# Editing a minibinder against SlyA

A methionine at the end of a helix, flanked by charged side chains and a short loop, marks this site on SlyA, a transcriptional regulator from Lachnospiraceae.

Target sequence: METNIAPGLRFSILDREFKRKLEERANRMGLTAVQLRVLGELSRAESMGACEINQKDLEKALAVTHPTMTEIIKRLEKKKAVICTQSKVDARYKKINCADEYKNIHIELKKMDWEIFNKICAGIPEEDIQTFLKASEKMLENIEK

Starting 65-residue binder: SEEEDAAEEARYFRLLRRLLSKRQFAFFMSIFRRARRAKSPESALEFARRYAEFYEEDFRRLRRR

Predicted starting complex, target first:
């Protein structure tokens, strides 16, 4: 294959590698990648004072169907990774919380993300890494304009 | 004051829109709105502040020190 990869394809390859590495780490924890992502969303919001989090919130976060999220939550509950209780805000819904074991998982996910990035950057001079980070920050700003 | 809180809230929303995917922002907003209605505007503002600060810390790390 040619070494001069179009920018969009380059991004896709890098994104795929991030996802693959995160899946490897999830599996070492006895979880699937999607299970770890659910726990990350829960722990992040809870640590920041979220009132209540329910299944519909998670469906939005992960862009998955209701039956799919129901299955994910059931598996997490069976593993005692989440706790489902009756909502105090609306008795029709169940609120979902991380079990204590996973209350800080969002911090671990941030660390994992940086570790993966550092591995991908192996052999790149620090100056070039910083230039890339600054350029990517500007790219993110341009997308949101 | 209410005007200062509204301006502060708007700054957090602008930052989060820039740094979060559309799905992540929808998740944040769903919980923010619930806090505002079920608890208080102050609780919702505090949630927004903590959320923005978490990502702003990452944003600062992207800049050199």

All structures and binding outcomes here are computed predictions, not measurements.

At the start, the binder's helix 3 surrounds that methionine, SlyA Met48, while helix 2 lies along SlyA Asp57 and Ala61, and helix 1 reaches SlyA Glu141 and Glu144. Each trial edits the parent, meaning the best design so far. Target residues are marked as SlyA's, and all others belong to the binder.

## p.Arg23His + p.Tyr51Phe + p.Leu62Tyr + p.Arg63His

What comes of two histidines and two new aromatic side chains?

Result: Predicted binding is about the same, so the parent stays. His23 keeps the arginine's contacts, Tyr62 adds a hydrogen bond to SlyA Asn118, and His63 meets SlyA Leu133. Phe51, however, lets go of SlyA Arg44 and Ala45, so gains and losses may cancel.

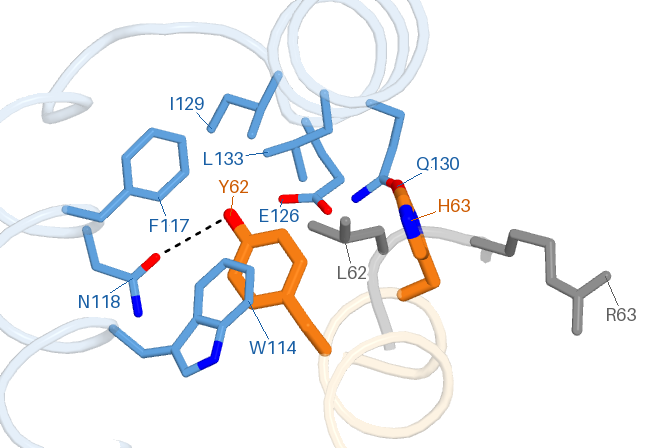
p.Leu62Tyr + p.Arg63His near SlyA Trp114, Asn118 and Leu133, with old side chains gray, new ones orange and target residues blue. These views use one predicted model apiece and draw its polar contacts as dashes; the description keeps to bonds found in a majority of the models.

## p.Phe27Asp + p.Arg34Leu + p.Phe54Tyr + p.Phe59Trp

What if helix 2 turns more negative and helix 3 bulkier?

Result: The modelled interface deteriorates, with no reliable placement of the binder. Aspartate puts a charge where Phe27 nestles against SlyA Ala45, Ile53 and Ala61, and leucine cannot reproduce Arg34's salt bridge to SlyA Asp57. Either could be costly.

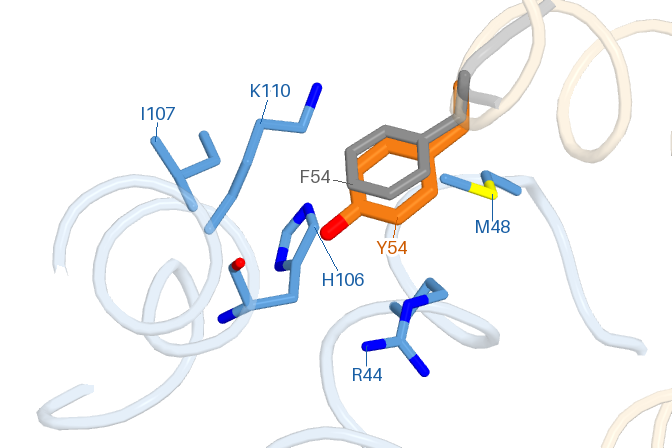
p.Phe54Tyr beside SlyA Arg44, Met48 and His106.

## p.Arg17Tyr + p.Arg18Asn + p.Arg50Tyr + p.Phe59His

How does replacing three arginines and a phenylalanine play out?

Result: It is predicted to weaken binding, and the pose is uncertain. The parent's Arg18 rests against SlyA Glu141 and Glu144, with Arg17 nearby, so helix 1 may lose its attraction to this acidic patch.

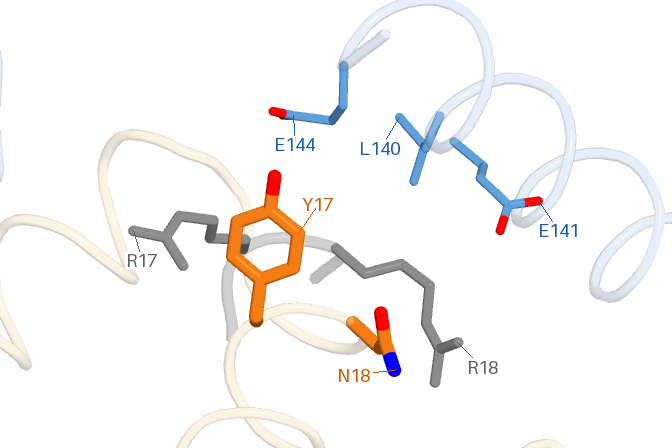
p.Arg17Tyr + p.Arg18Asn near SlyA Leu140, Glu141 and Glu144.

## p.Arg34Leu + p.Phe47Leu + p.Arg50Leu + p.Asp58Arg

What do three leucines and a charge reversal do?

Result: The modelled interface deteriorates, leaving no dependable new contacts to inspect. The edits remove the salt-bridge partners of SlyA Asp57 and Lys110, along with Phe47's ring beside SlyA Met48. Their effects cannot be separated.

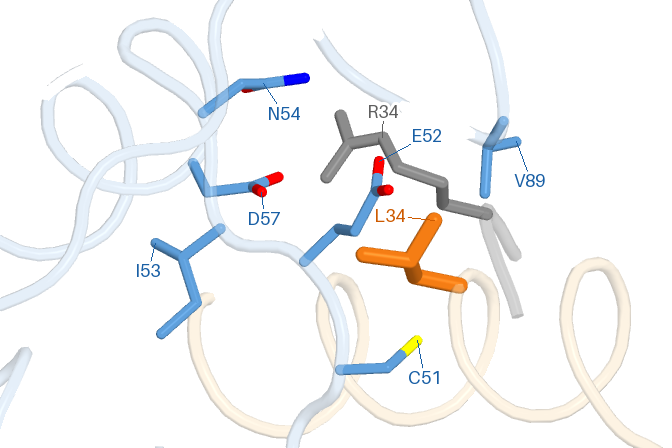
p.Arg34Leu beside SlyA Glu52 and Asp57.

## p.Ala38Arg + p.Arg50Asn + p.Phe54Tyr + p.Leu62Phe

What if an arginine on helix 2 accompanies three helix 3 edits?

Result: The modelled interface holds level, and the parent is kept. Arg38 forms a salt bridge with SlyA Glu52, and Asn50 hydrogen-bonds to the backbone of SlyA Met48. Lost packing by Phe27 and Tyr51 may offset these additions.

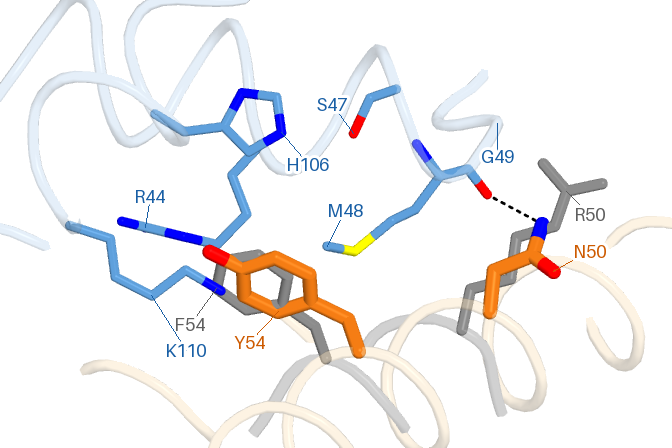
p.Arg50Asn + p.Phe54Tyr around SlyA Arg44, Met48 and His106.

## p.Ser30His + p.Ala38Met + p.Phe54Lys

How do larger helix 2 side chains fare alongside a helix 3 lysine?

Result: Binding is predicted to weaken, and the binder's position is unclear. Ser30's hydroxyl, which bonds to SlyA Asp57, is gone. Lysine also replaces a ring lying against SlyA Arg44 and Lys110, where positive charge is plausibly repelled.

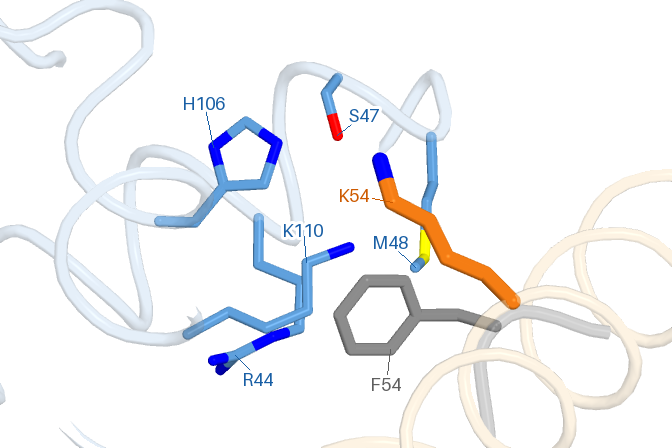
p.Phe54Lys near SlyA Arg44, Met48 and Lys110.

## p.Phe27Arg + p.Ser30Arg + p.Arg50Tyr + p.Phe59Asn

What follows when helix 2 takes two arginines and helix 3 rearranges its rings?

Result: The modelled interface deteriorates, and no trustworthy pose emerges. Although SlyA Glu41 and Asp57 are close, Phe27 also covers nonpolar side chains, which probably suit a charged arginine poorly.

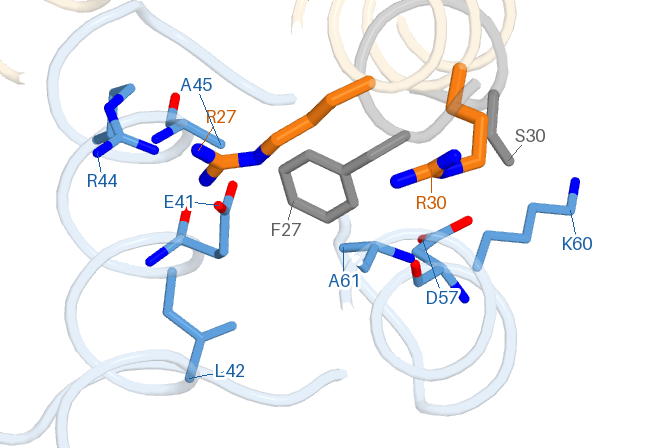
p.Phe27Arg + p.Ser30Arg near SlyA Glu41, Asp57 and Lys60.

## p.Phe27Trp + p.Ala35Gly

How does helix 2 respond to a bigger ring and a glycine?

Result: The pair is predicted to weaken binding, with the geometry unresolved. Tryptophan may be too large for Phe27's niche. Ala35 only grazes SlyA Cys51, but glycine there could loosen the helix.

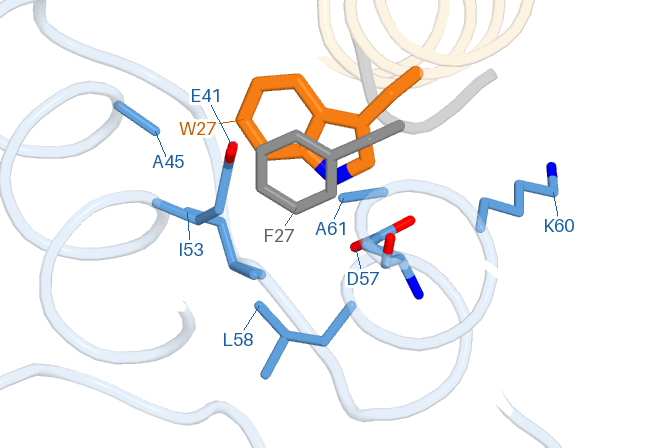
p.Phe27Trp among SlyA Ala45, Ile53 and Ala61.

## p.Arg34Met + p.Phe47Tyr + p.Arg50Phe + p.Leu62Pro

What if two arginines turn nonpolar while tyrosine and proline arrive?

Result: The modelled interface deteriorates, and placement is unreliable. Methionine lacks the charge that pairs Arg34 with SlyA Asp57, and proline, having no backbone NH, may distort the end of helix 3.

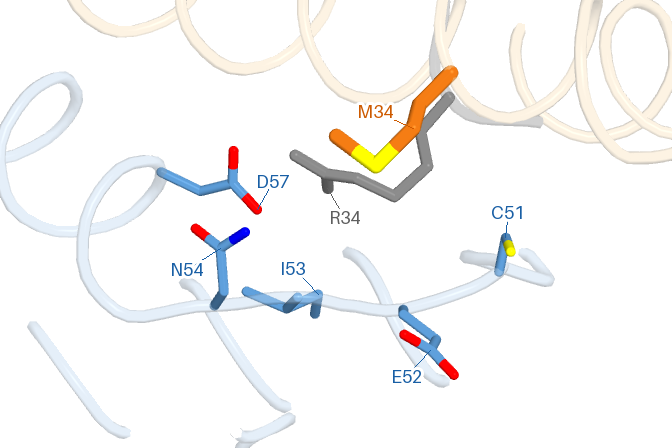
p.Arg34Met beside SlyA Glu52 and Asp57.

## p.Leu62Ala + p.Arg64Gly

What does trimming side chains near the binder's end do?

Result: Predicted binding is essentially unchanged, and the starting design remains the parent. Ala62 still touches SlyA Trp114 but no longer SlyA Leu133, while Arg64 has no stable contact to lose. Bulk here seems to matter little.

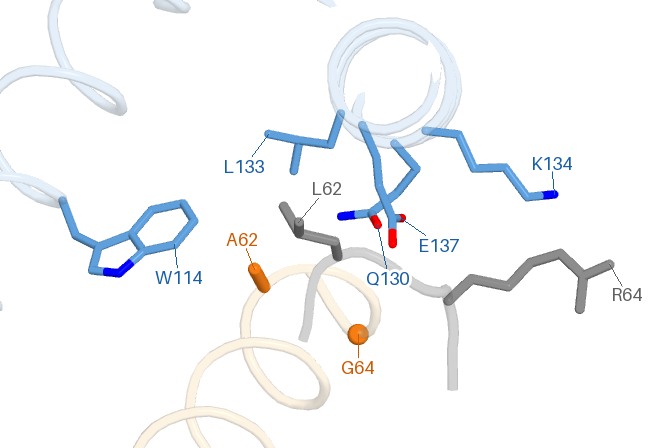
p.Leu62Ala + p.Arg64Gly near SlyA Trp114, Gln130 and Leu133.

## p.Arg23Gly + p.Arg36Lys + p.Asp58Arg

What comes of a glycine, a conservative swap and a charge reversal?

Result: The set is predicted to strengthen binding greatly, and this variant becomes the parent. Gly23 gives up arginine's packing against SlyA Ala61 and Ala63, while Gln24 gains a hydrogen bond to SlyA Glu41 and Ala26 meets SlyA Lys60. Removing bulk may let helix 2 settle differently, though no edit is tested alone. Lys36 makes no lasting contact, position 58 loses its salt bridge to SlyA Lys110, and Ser30 its bond to SlyA Asp57, so contacts only partly explain the gain.

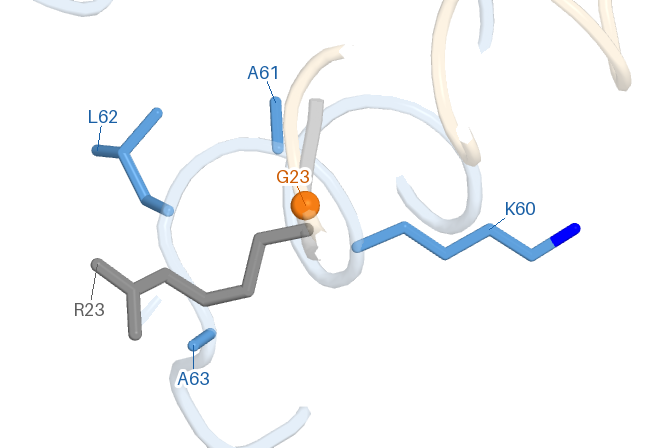
p.Arg23Gly beside SlyA Lys60, Ala61 and Ala63.

## p.Ala35Met + p.Arg50Trp

How do two large hydrophobic side chains fare?

Result: The modelled interface deteriorates sharply. Met35 reaches SlyA Gly49 and Ala50, but Arg34 leaves SlyA Cys51. Trp50 stays against SlyA Met48 without arginine's hydrogen bond to the backbone of SlyA Ser47, a bond that may matter more than added bulk.

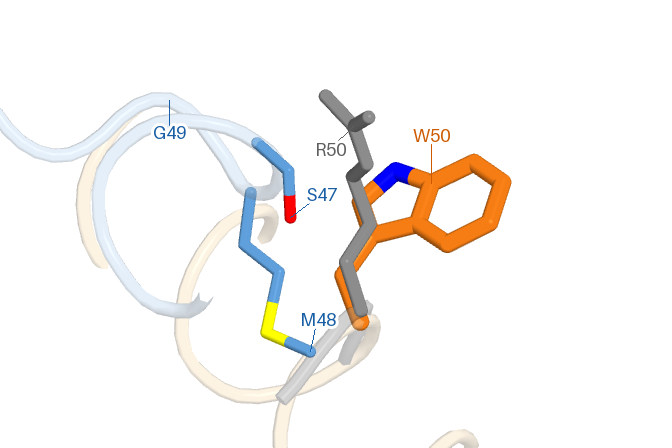
p.Arg50Trp beside SlyA Ser47, Met48 and Gly49.

## p.Phe27His + p.Phe54Thr + p.Arg58Trp

What if two phenylalanines turn polar and an arginine becomes tryptophan?

Result: Binding is predicted to weaken greatly, with no settled pose. Arg58 has no steady partner, whereas Phe27 and Phe54 each cover a broad patch of SlyA, making their loss the likelier cause.

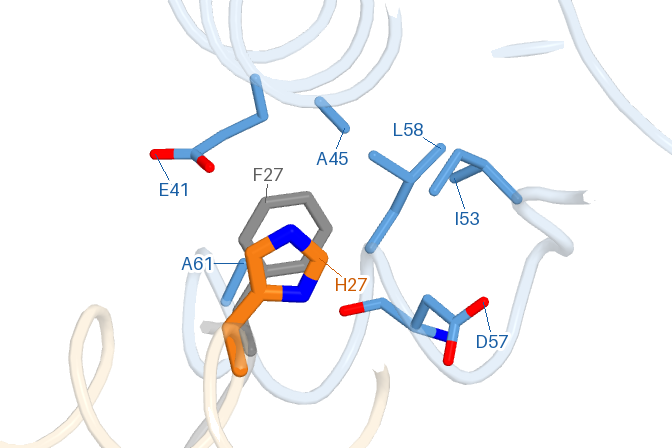
p.Phe27His among SlyA Ala45, Ile53 and Ala61.

## p.Ala35Ile + p.Lys39Arg

What do a branched side chain and a different base do on helix 2?

Result: The modelled interface improves, and both edits pass into the parent. Arg39 trades lysine's contact with SlyA Cys51 for a hydrogen bond to the backbone of SlyA Gly49, while Ile35 only brushes that loop. Arginine is well suited to exposed carbonyls, which may explain the gain.

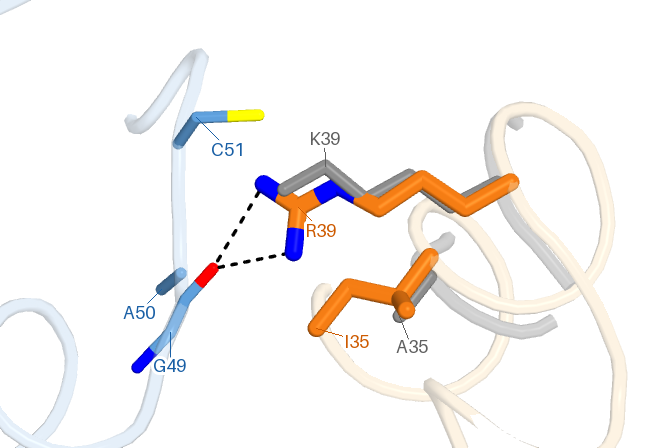
p.Ala35Ile + p.Lys39Arg near SlyA Gly49, Ala50 and Cys51.

## p.Ile35Thr + p.Arg50His + p.Phe54Tyr + p.Arg58Phe

What happens with a threonine and three ring-bearing replacements?

Result: The modelled interface deteriorates markedly, despite new contacts. Thr35 and Tyr54 hydrogen-bond to the backbone at SlyA Cys51 and His106 respectively, and Phe58 lies against SlyA Lys110 and Trp114. His50 loses the bond to SlyA Ser47, as tryptophan does, but the contacts do not clearly account for so large a drop.

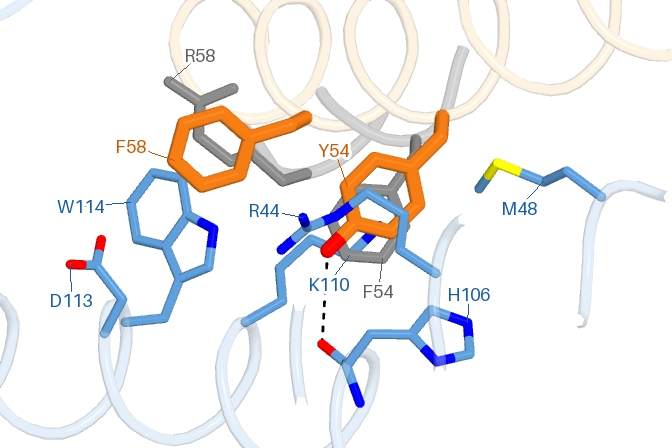
p.Phe54Tyr + p.Arg58Phe near SlyA His106, Lys110 and Trp114.

## p.Gln24Val + p.Ser30Asp + p.Phe54Trp

How do a valine, an acid and a larger ring combine?

Result: They are predicted to weaken binding. Val24 cannot hydrogen-bond to SlyA Glu41, and Asp30 pairs with SlyA Lys60 but sits near the like charge of SlyA Asp57. Both Trp54 and Tyr55 give up an interaction with SlyA Arg44, perhaps because the larger ring seats differently.

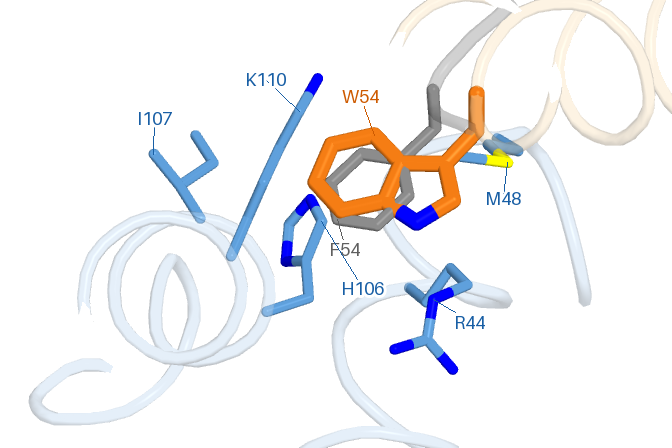
p.Phe54Trp among SlyA Arg44, Met48 and Ile107.

## p.Phe47Val + p.Tyr55Trp + p.Arg63Tyr

What does redistributing aromatic bulk along helix 3 do?

Result: The modelled interface deteriorates severely, and the pose is in doubt. Valine probably cannot cover SlyA Ala45, Met48 and Ala50 as Phe47 does. Also removed are the tyrosine that hydrogen-bonds to SlyA Arg44 and the arginine that pairs with SlyA Glu126.

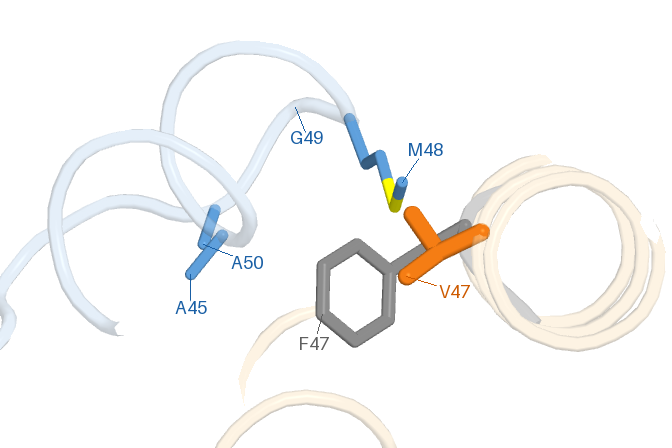
p.Phe47Val beside SlyA Ala45, Met48 and Ala50.

## p.Arg18Met + p.Gly23Lys + p.Arg39Asp + p.Tyr55Asp

What if charges change on all three helices?

Result: Binding is predicted to weaken substantially, with no credible placement. Met18 removes a positive charge beside SlyA Glu141 and Glu144, Lys23 restores bulk, Asp39 cannot donate arginine's bond to SlyA Gly49, and Asp55 removes a ring from SlyA Arg44's side. Any of these could contribute.

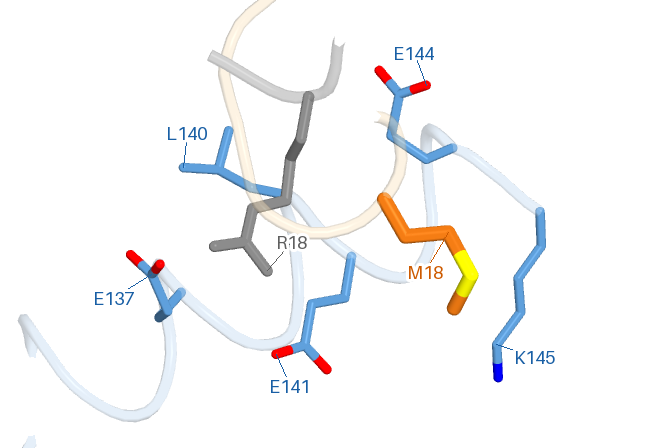
p.Arg18Met near SlyA Leu140, Glu141 and Glu144.

## p.Ala26Arg + p.Ser30Ala + p.Ala38Arg + p.Glu56Asp

What comes of two added arginines and two shortened side chains?

Result: The edits are predicted to strengthen binding and are carried forward. Arg26 keeps alanine's contact with SlyA Lys60, Arg38 reaches SlyA Val89, and Ile31 regains SlyA Ile53. Ala30 gives up a hydrogen bond to SlyA Lys60, and position 56 still has no steady partner. Closer packing along helix 2 may outweigh the lost bond.

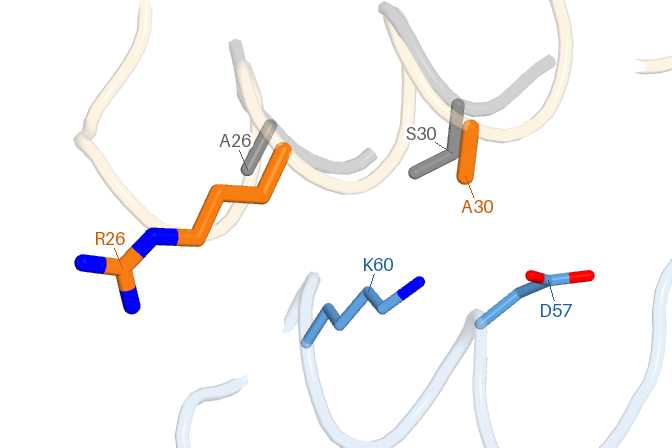
p.Ala26Arg + p.Ser30Ala beside SlyA Asp57 and Lys60.

## The resulting design

The best design carries p.Arg23Gly + p.Ala26Arg + p.Ser30Ala + p.Ala35Ile + p.Arg36Lys + p.Ala38Arg + p.Lys39Arg + p.Glu56Asp + p.Asp58Arg. Its interface is confidently modelled, and its predicted binding far exceeds the start's.

Final sequence: SEEEDAAEEARYFRLLRRLLSKGQFRFFMAIFRRIKRRRSPESALEFARRYAEFYDERFRRLRRR

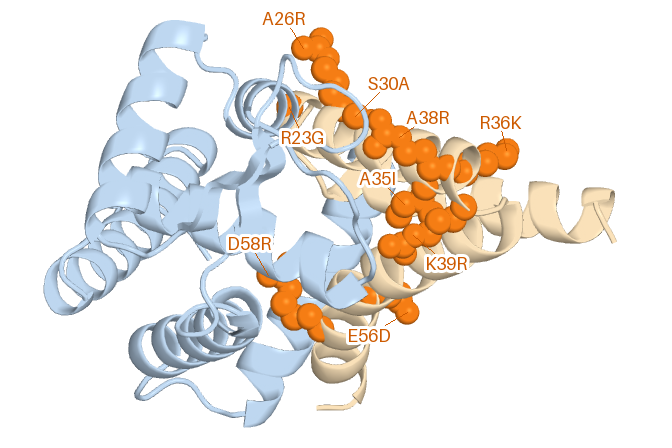
The whole complex, with SlyA pale blue, the binder pale orange and side chains that differ from the start as orange spheres.

## What does SlyA want from a binder?

The predictions favor an aromatic core: Phe27 against SlyA Ala45, Ile53 and Ala61, Phe47, Tyr51 and Phe54 around SlyA Met48, and Tyr55 bonded to SlyA Arg44.

Around that core, they favor long polar side chains: Gln24 for SlyA Glu41, Arg34 for SlyA Asp57, Arg50 for the backbone of SlyA Ser47, and Arg18 beside SlyA Glu144. Small residues at 23 and 30 and arginines at 26, 38 and 39 accompany the gains, while bulk at 62 appears optional.

They disfavor variants that put charge or tryptophan at 27 or 54, shrink Phe47, make position 34 nonpolar, or place a ring at 50. Because every trial combines edits, these preferences are inferences, and extra contacts alone do not ensure stronger predicted binding.